# Minibinder design against a bacterial nitrogen fixation protein

A phenylalanine on a strand marks this site on a bacterial nitrogen fixation protein. Valines, leucines and an isoleucine surround it, with polar residues along the rim. All structures and binding effects described here are computed, not measured.

Target sequence: MSKLCPSAQPGMDRAMVLGVVQQDGPSPVVQYLNEQLPATPEILALSAPLKPTEVFRLAATCAEHKCPHFDGADCRLATRVVKMLPTAVDSLPPCAIRKECRWHAQEGEAACRRCPEITTVSYDLSQQTRDVSGLPVMEDPVG

Starting binder: QSILEFIMKNAKDVQISAKEFLKYIKRVLKESGSKEIFRKLRKEFKKFVRKMIRKLFRKLLNKNQ

Backbone model:
Amino acid sequence: MSKLCPSAQPGMDRAMVLGVVQQDGPSPVVQYLNEQLPATPEILALSAPLKPTEVFRLAATCAEHKCPHFDGADCRLATRVVKMLPTAVDSLPPCAIRKECRWHAQEGEAACRRCPEITTVSYDLSQQTRDVSGLPVMEDPVG
Amino acid sequence: QSILEFIMKNAKDVQISAKEFLKYIKRVLKESGSKEIFRKLRKEFKKFVRKMIRKLFRKLLNKNQ
Repeated sequence: MSKLCPSAQPGMDRAMVLGVVQQDGPSPVVQYLNEQLPATPEILALSAPLKPTEVFRLAATCAEHKCPHFDGADCRLATRVVKMLPTAVDSLPPCAIRKECRWHAQEGEAACRRCPEITTVSYDLSQQTRDVSGLPVMEDPVG
Repeated sequence: QSILEFIMKNAKDVQISAKEFLKYIKRVLKESGSKEIFRKLRKEFKKFVRKMIRKLFRKLLNKNQ
């Protein structure tokens, strides 16, 4: 049974808008949608000229063996998120994909408490292994 | 569905506003040439787009977040 990735790229299988990125404080935080909205070209175009992942948090079918983060059983990005990031939220917001989410299945609510503050780094899946570091830290130049 | 139709109906205004902001940024960069001013304006542009998208999607967002 395929799981969903909560930090996906446009064009991935079953791509959907999981949430919108907001910047009320010093760091971007994702606000989740209350339903699964397909990531159609028209919706994604709303971000232009920004990359879609700068405006939307996307979800999609986990690419598993095609993803540099998947080791055959687990998503290493999810492991690092829980291991390296502090809890971002006190109460767990509803999530439209939680029942099918790879990160939730693997790490439970610990991943969900960090997920809103994850920044999705844009990459081309054909070139992904070189340009995608482990932890998607805030690379936004704060200064 | 009517919420999606609302979003797409109002998306043009968002896109027009973003294009005008971008024109302003290009003019300032051409006149000043400052990388620091450009970075600052680009950060403000990103915040602007995010704010407008949040408003556009307001009815689809979780209230408990």

The binder has two helices and a short tail. Its second helix lays I53 and F57 against target F56 and its hydrophobic neighbors. Each mutant is built from and compared with the incumbent, the best design so far.

## 1. I53F + L60M

I53F + L60M is predicted to be strongly deleterious. Binder I53 sits against target V20, L46, V55 and F56, while L60, at the end of helix 2, lies along target L33 and E35. The mutant cannot be placed reliably on the target. A phenyl ring may crowd the patch, though the methionine could also be responsible.

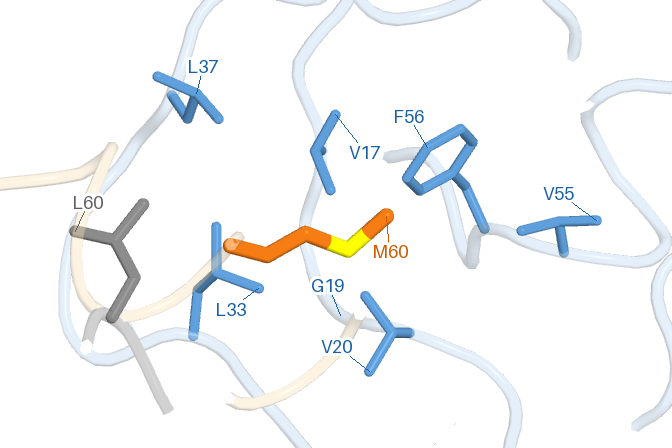
L60M overlaid on the incumbent's pose near target V20, L33 and L37, with the old side chain gray, the new one orange and the target blue. These views use one predicted model apiece and draw its polar contacts as dashes; some don't hold up in repeat predictions, and the text doesn't count them.

## 2. I53Q + R54E

With I53Q + R54E, the modelled interface deteriorates sharply. No dependable pose emerges, but both edits have plausible costs. Glutamine brings a polar amide to the hydrophobic patch, and glutamate reverses the charge of binder R54, which forms a salt bridge with target D24.

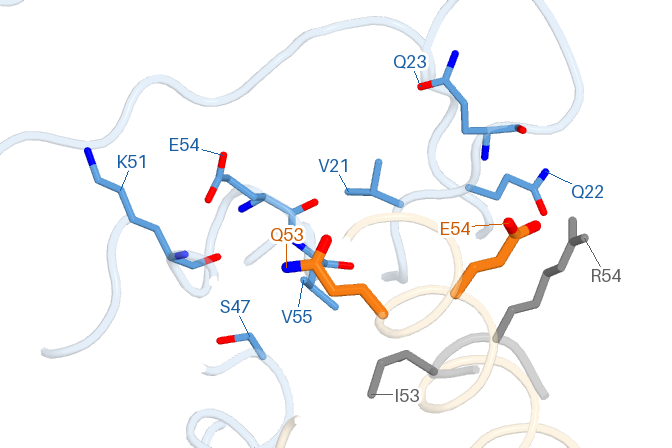
I53Q + R54E overlaid on the incumbent's pose near target Q22, Q23, E54 and V55.

## 3. R50V + I53Y

R50V + I53Y underperforms badly in silico. Binder R50, on helix 2, hydrogen-bonds to target Q23 and the backbone of target E54, which a valine side chain cannot do. Tyrosine brings bulk and a hydroxyl to the hydrophobic patch. The mutant's placement is uncertain, and either edit could contribute.

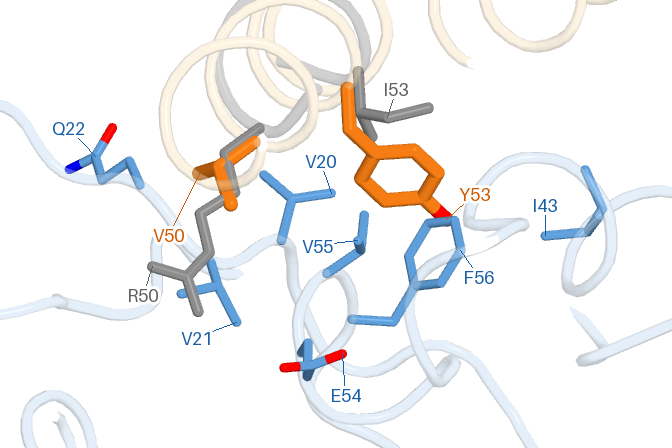
R50V + I53Y overlaid on the incumbent's pose near target V20, V21, E54 and F56.

## 4. L4E + R42M

L4E + R42M is predicted to strengthen binding and becomes the incumbent. On helix 1, binder L4 only grazes target L37 and I43, and the glutamate grazes target T40. On helix 2, methionine loses the faint contacts of R42 with target L50 and E54.

Elsewhere, binder I7 now meets target I43, and binder M8 and Q15 reach target L46. Helix 1 may be seated better, though neither edit can be credited alone.

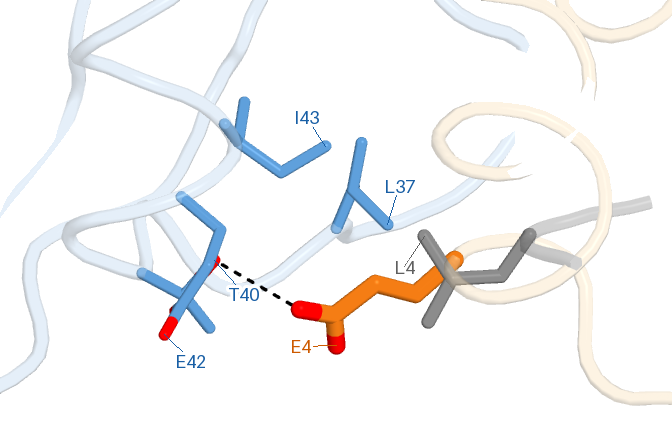
L4E beside target L37, T40, E42 and I43.

## 5. L22D + I53V

L22D + I53V is computed to be highly unfavorable. Binder position 22, on helix 1, still touches target P49, but now with a charged side chain. Valine keeps target L46, V55 and F56 but loses V20, and the new contacts of binder I7 and Q15 disappear. An underfilled patch and a carboxylate against proline are both possible causes.

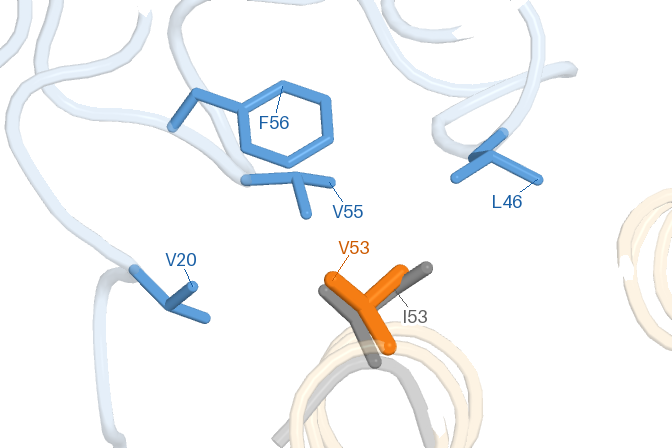
I53V among target V20, L46, V55 and F56.

## 6. E4D + L61Q

E4D + L61Q is predicted to weaken binding greatly. Binder E4 is peripheral, whereas L61, at the start of the tail, covers target V20, Q31 and L33. Losing that hydrophobic cover seems the likelier cause, but the mutant has no trustworthy pose to check.

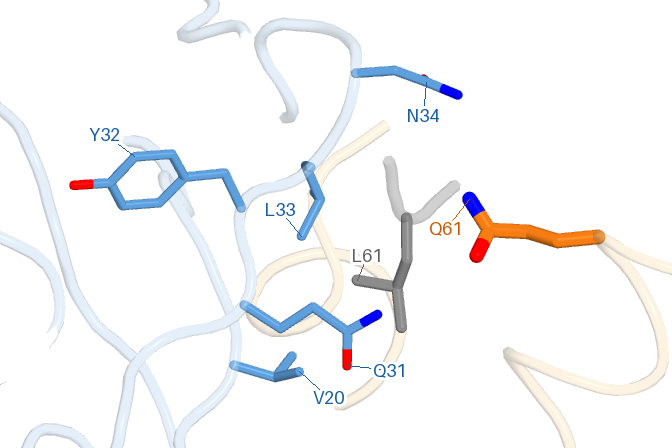
L61Q overlaid on the incumbent's pose near target V20, Q31 and L33.

## 7. R50V + R54T

R50V + R54T is predicted to be neutral, so the incumbent stays. Valine trades the hydrogen bonds of binder R50 for packing against target Q22, Q23 and V55. Threonine loses the salt bridge to target D24 but hydrogen-bonds to target Q22. These rim arginines appear replaceable, which points toward I53Y as the main problem in mutant 3.

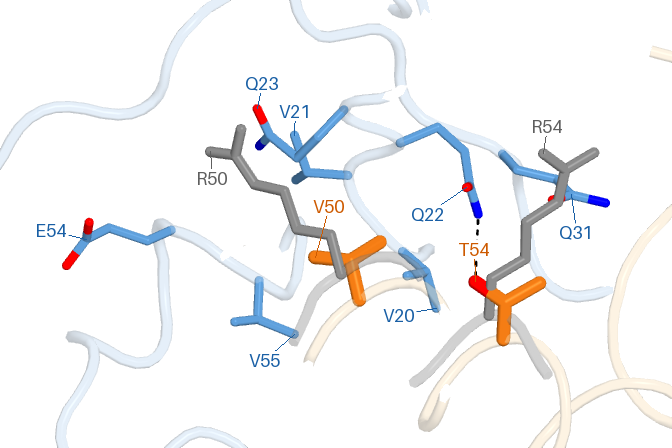
R50V + R54T beside target Q22, Q23, E54 and V55.

## 8. V49F + F57M

The modelled interface deteriorates severely with V49F + F57M. On helix 2, binder V49 rests on target L50, and F57 spans target V20, L33, L37, I43, L46 and F56. The model finds no convincing arrangement for the mutant. Flexible methionine may replace the broad ring poorly, or the ring added at 49 may be too large.

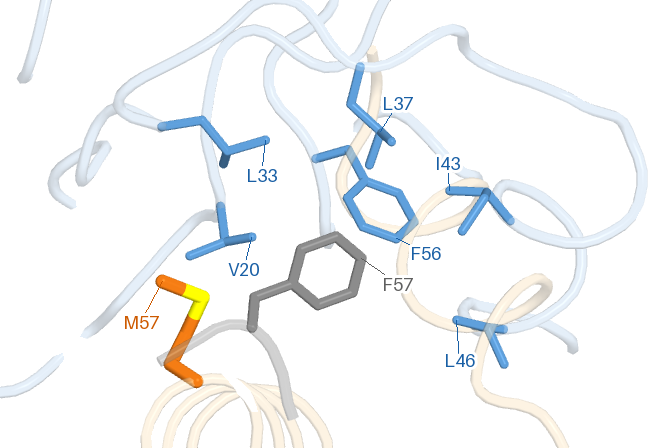
F57M overlaid on the incumbent's pose near target V20, L37, I43 and F56.

## 9. E4V + R54A

E4V + R54A performs about as well as the incumbent in silico and is not kept. Valine brushes target L37, E42 and I43. Alanine gives up the salt bridge to target D24 and the hydrogen bond to target Q31, and some packing by binder I7, Q15 and I53 also goes. Again, the salt bridge looks dispensable.

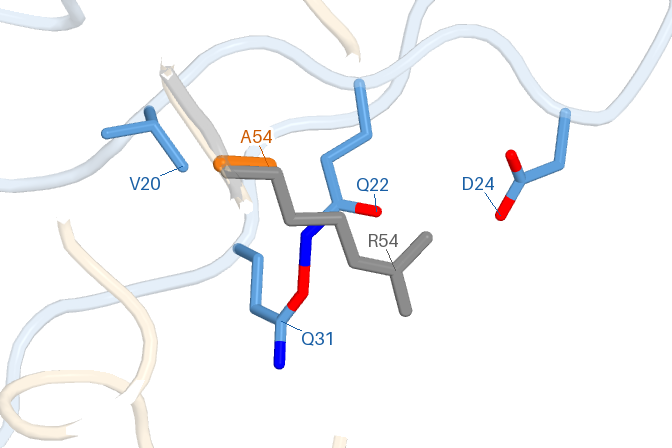
R54A near target V20, Q22, D24 and Q31.

## 10. I3A + K47R

I3A + K47R is computed to be favorable and becomes the incumbent. Binder position 3 remains a marginal contact near target E35. On helix 2, binder K47 merely leans on target Q23, while arginine hydrogen-bonds to that residue's backbone.

The new bond may explain the gain, although the edits are not tested separately. The gain comes despite binder F57 losing contact with target L46, and binder L60 its packing against target E35.

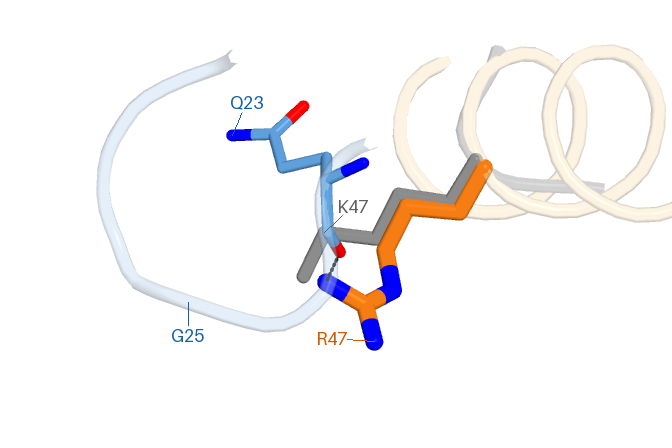
K47R beside target Q23 and G25.

## 11. K46Y + R54D

K46Y + R54D is predicted to be very deleterious. On helix 2, tyrosine keeps the contact of binder K46 with target L50 but loses its salt bridge to target E54. Aspartate loses target Q22 and D24, and the binder shifts. Since threonine and alanine are tolerated at binder position 54, the cost may come from introducing an acid near target D24, from replacing K46, or from both.

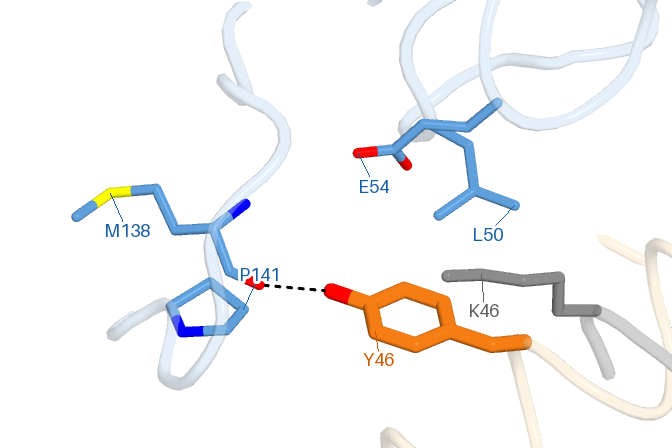
K46Y beside target L50 and E54.

## 12. R50K + L60K

R50K + L60K is predicted to weaken binding substantially. The mutant has no reliable pose. Binder position 50 tolerates valine in mutant 7, so suspicion falls more on L60K. Binder L60 hydrogen-bonds to target N34 through its backbone, which lysine could also do, so the known contacts do not explain the loss.

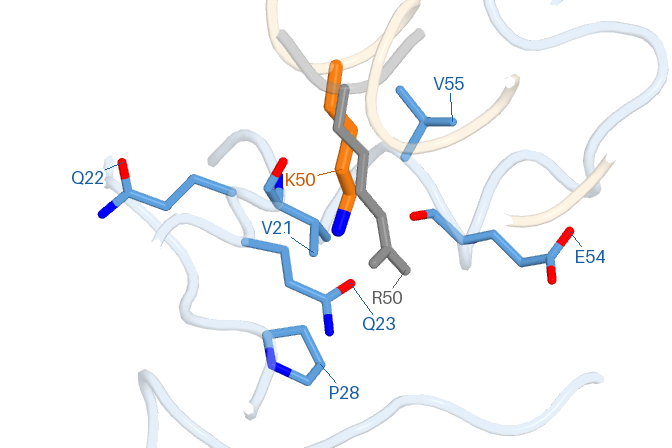
R50K overlaid on the incumbent's pose near target V21, Q23 and E54.

## 13. E4K + M8A

The modelled interface is about as good with E4K + M8A, and the incumbent stays. Binder E4 by now hydrogen-bonds to target T40, though close to the like charge of target E42. Binder M8 lies across target E42, I43 and L46. Neither replacement keeps a stable contact, but binder L56 and F57 pick up target L46, perhaps compensating.

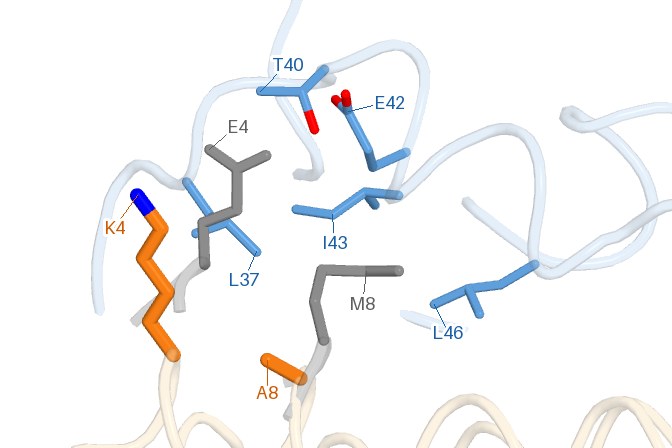
E4K + M8A near target T40, E42, I43 and L46.

## 14. F57D + K59R

F57D + K59R is computed to be strongly unfavorable. No credible pose results. Binder K59 scarcely reaches target N34, and arginine keeps its charge. Aspartate is the likelier cause, since it replaces the ring of binder F57 with a charge facing hydrophobic target residues.

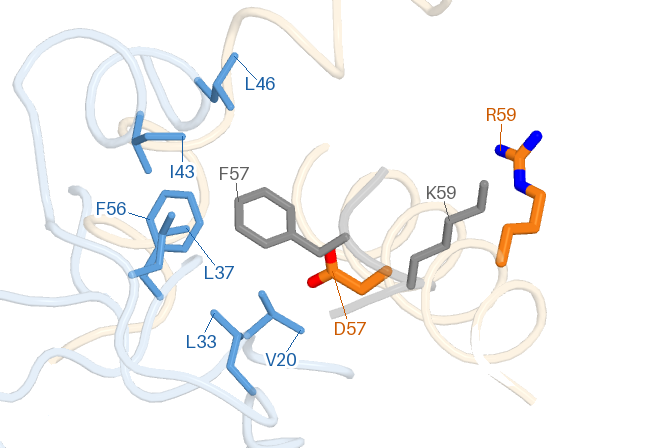
F57D + K59R overlaid on the incumbent's pose, with target V20, L33, L37, I43 and F56.

## 15. E4L + Q65L

E4L + Q65L underperforms in silico. Binder Q65, the last residue, hydrogen-bonds to the backbone of target V30 and Y32 and lies against target P93. Leucine loses these contacts. E4L gives up the bond to target T40, and binder I7 and M8 lose some packing. Because valine and lysine are tolerated at binder position 4, the tail edit is the stronger suspect.

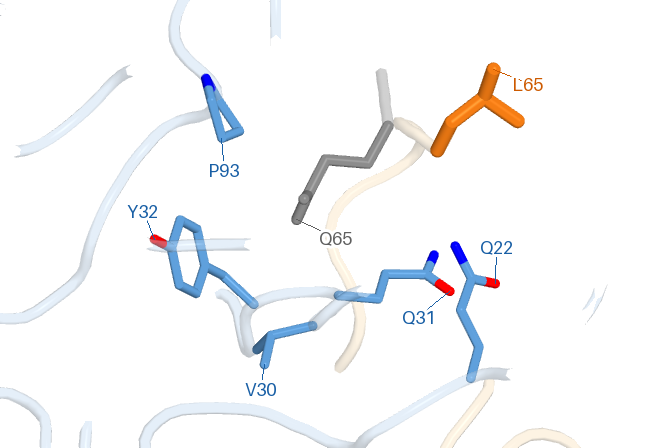
Q65L near target V30, Q31, Y32 and P93.

## 16. R54Y + F57L

R54Y + F57L is predicted to be markedly deleterious. Leucine keeps target L33 and L37 but loses V20, I43 and F56. Tyrosine leaves target Q22 and D24 for V20, Q31 and L33, hydrogen-bonding to the backbone of target Y32, and the binder shifts. These new contacts apparently cannot replace the lost ring, though tyrosine may itself be disruptive.

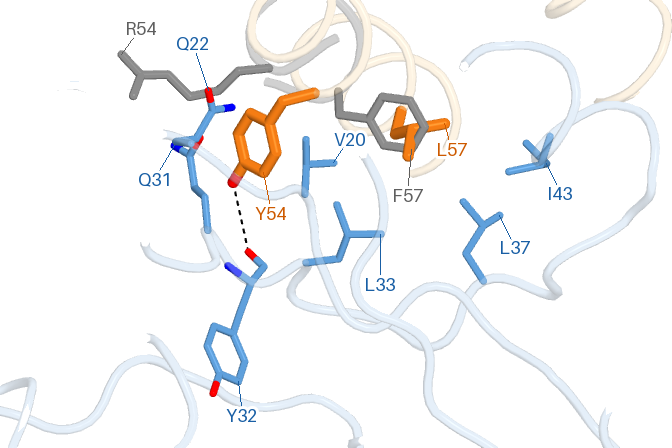
R54Y + F57L among target V20, Q31, L33, L37 and I43.

## The resulting design

The best design is mutant 10, which carries I3A + L4E + R42M + K47R. It far outperforms the starting binder in silico, and its interface is modelled with confidence.

Final binder: QSAEEFIMKNAKDVQISAKEFLKYIKRVLKESGSKEIFRKLMKEFKRFVRKMIRKLFRKLLNKNQ

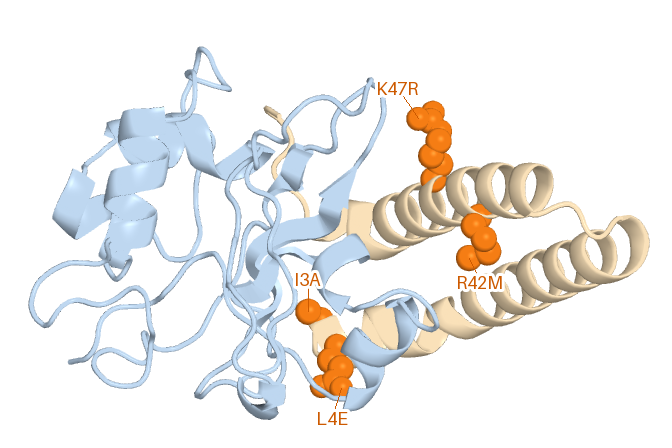
The final complex, with the target pale blue, the binder pale orange and the side chains changed from the start as orange spheres.

## What the target wants

The predictions favor a hydrophobic core with isoleucine at binder position 53 and phenylalanine at 57, both against target V20 and F56, and leucine at 61 covering target V20 and L33. Every mutant altering one of these fares far worse, although each also carries a second edit.

At the rim, they favor arginine at binder position 47, bonding to the backbone of target Q23, and glutamine at 65, bonding to the backbone of target V30 and Y32. More tentatively, they support keeping binder L22, K46, V49 and L60. Binder positions 4, 8, 50 and 54 accept some very different side chains without a computed gain.

The changes to avoid are polar or charged groups in the core, larger or smaller residues at binder position 53, loss of the ring at 57, and probably an acid at 54 facing target D24.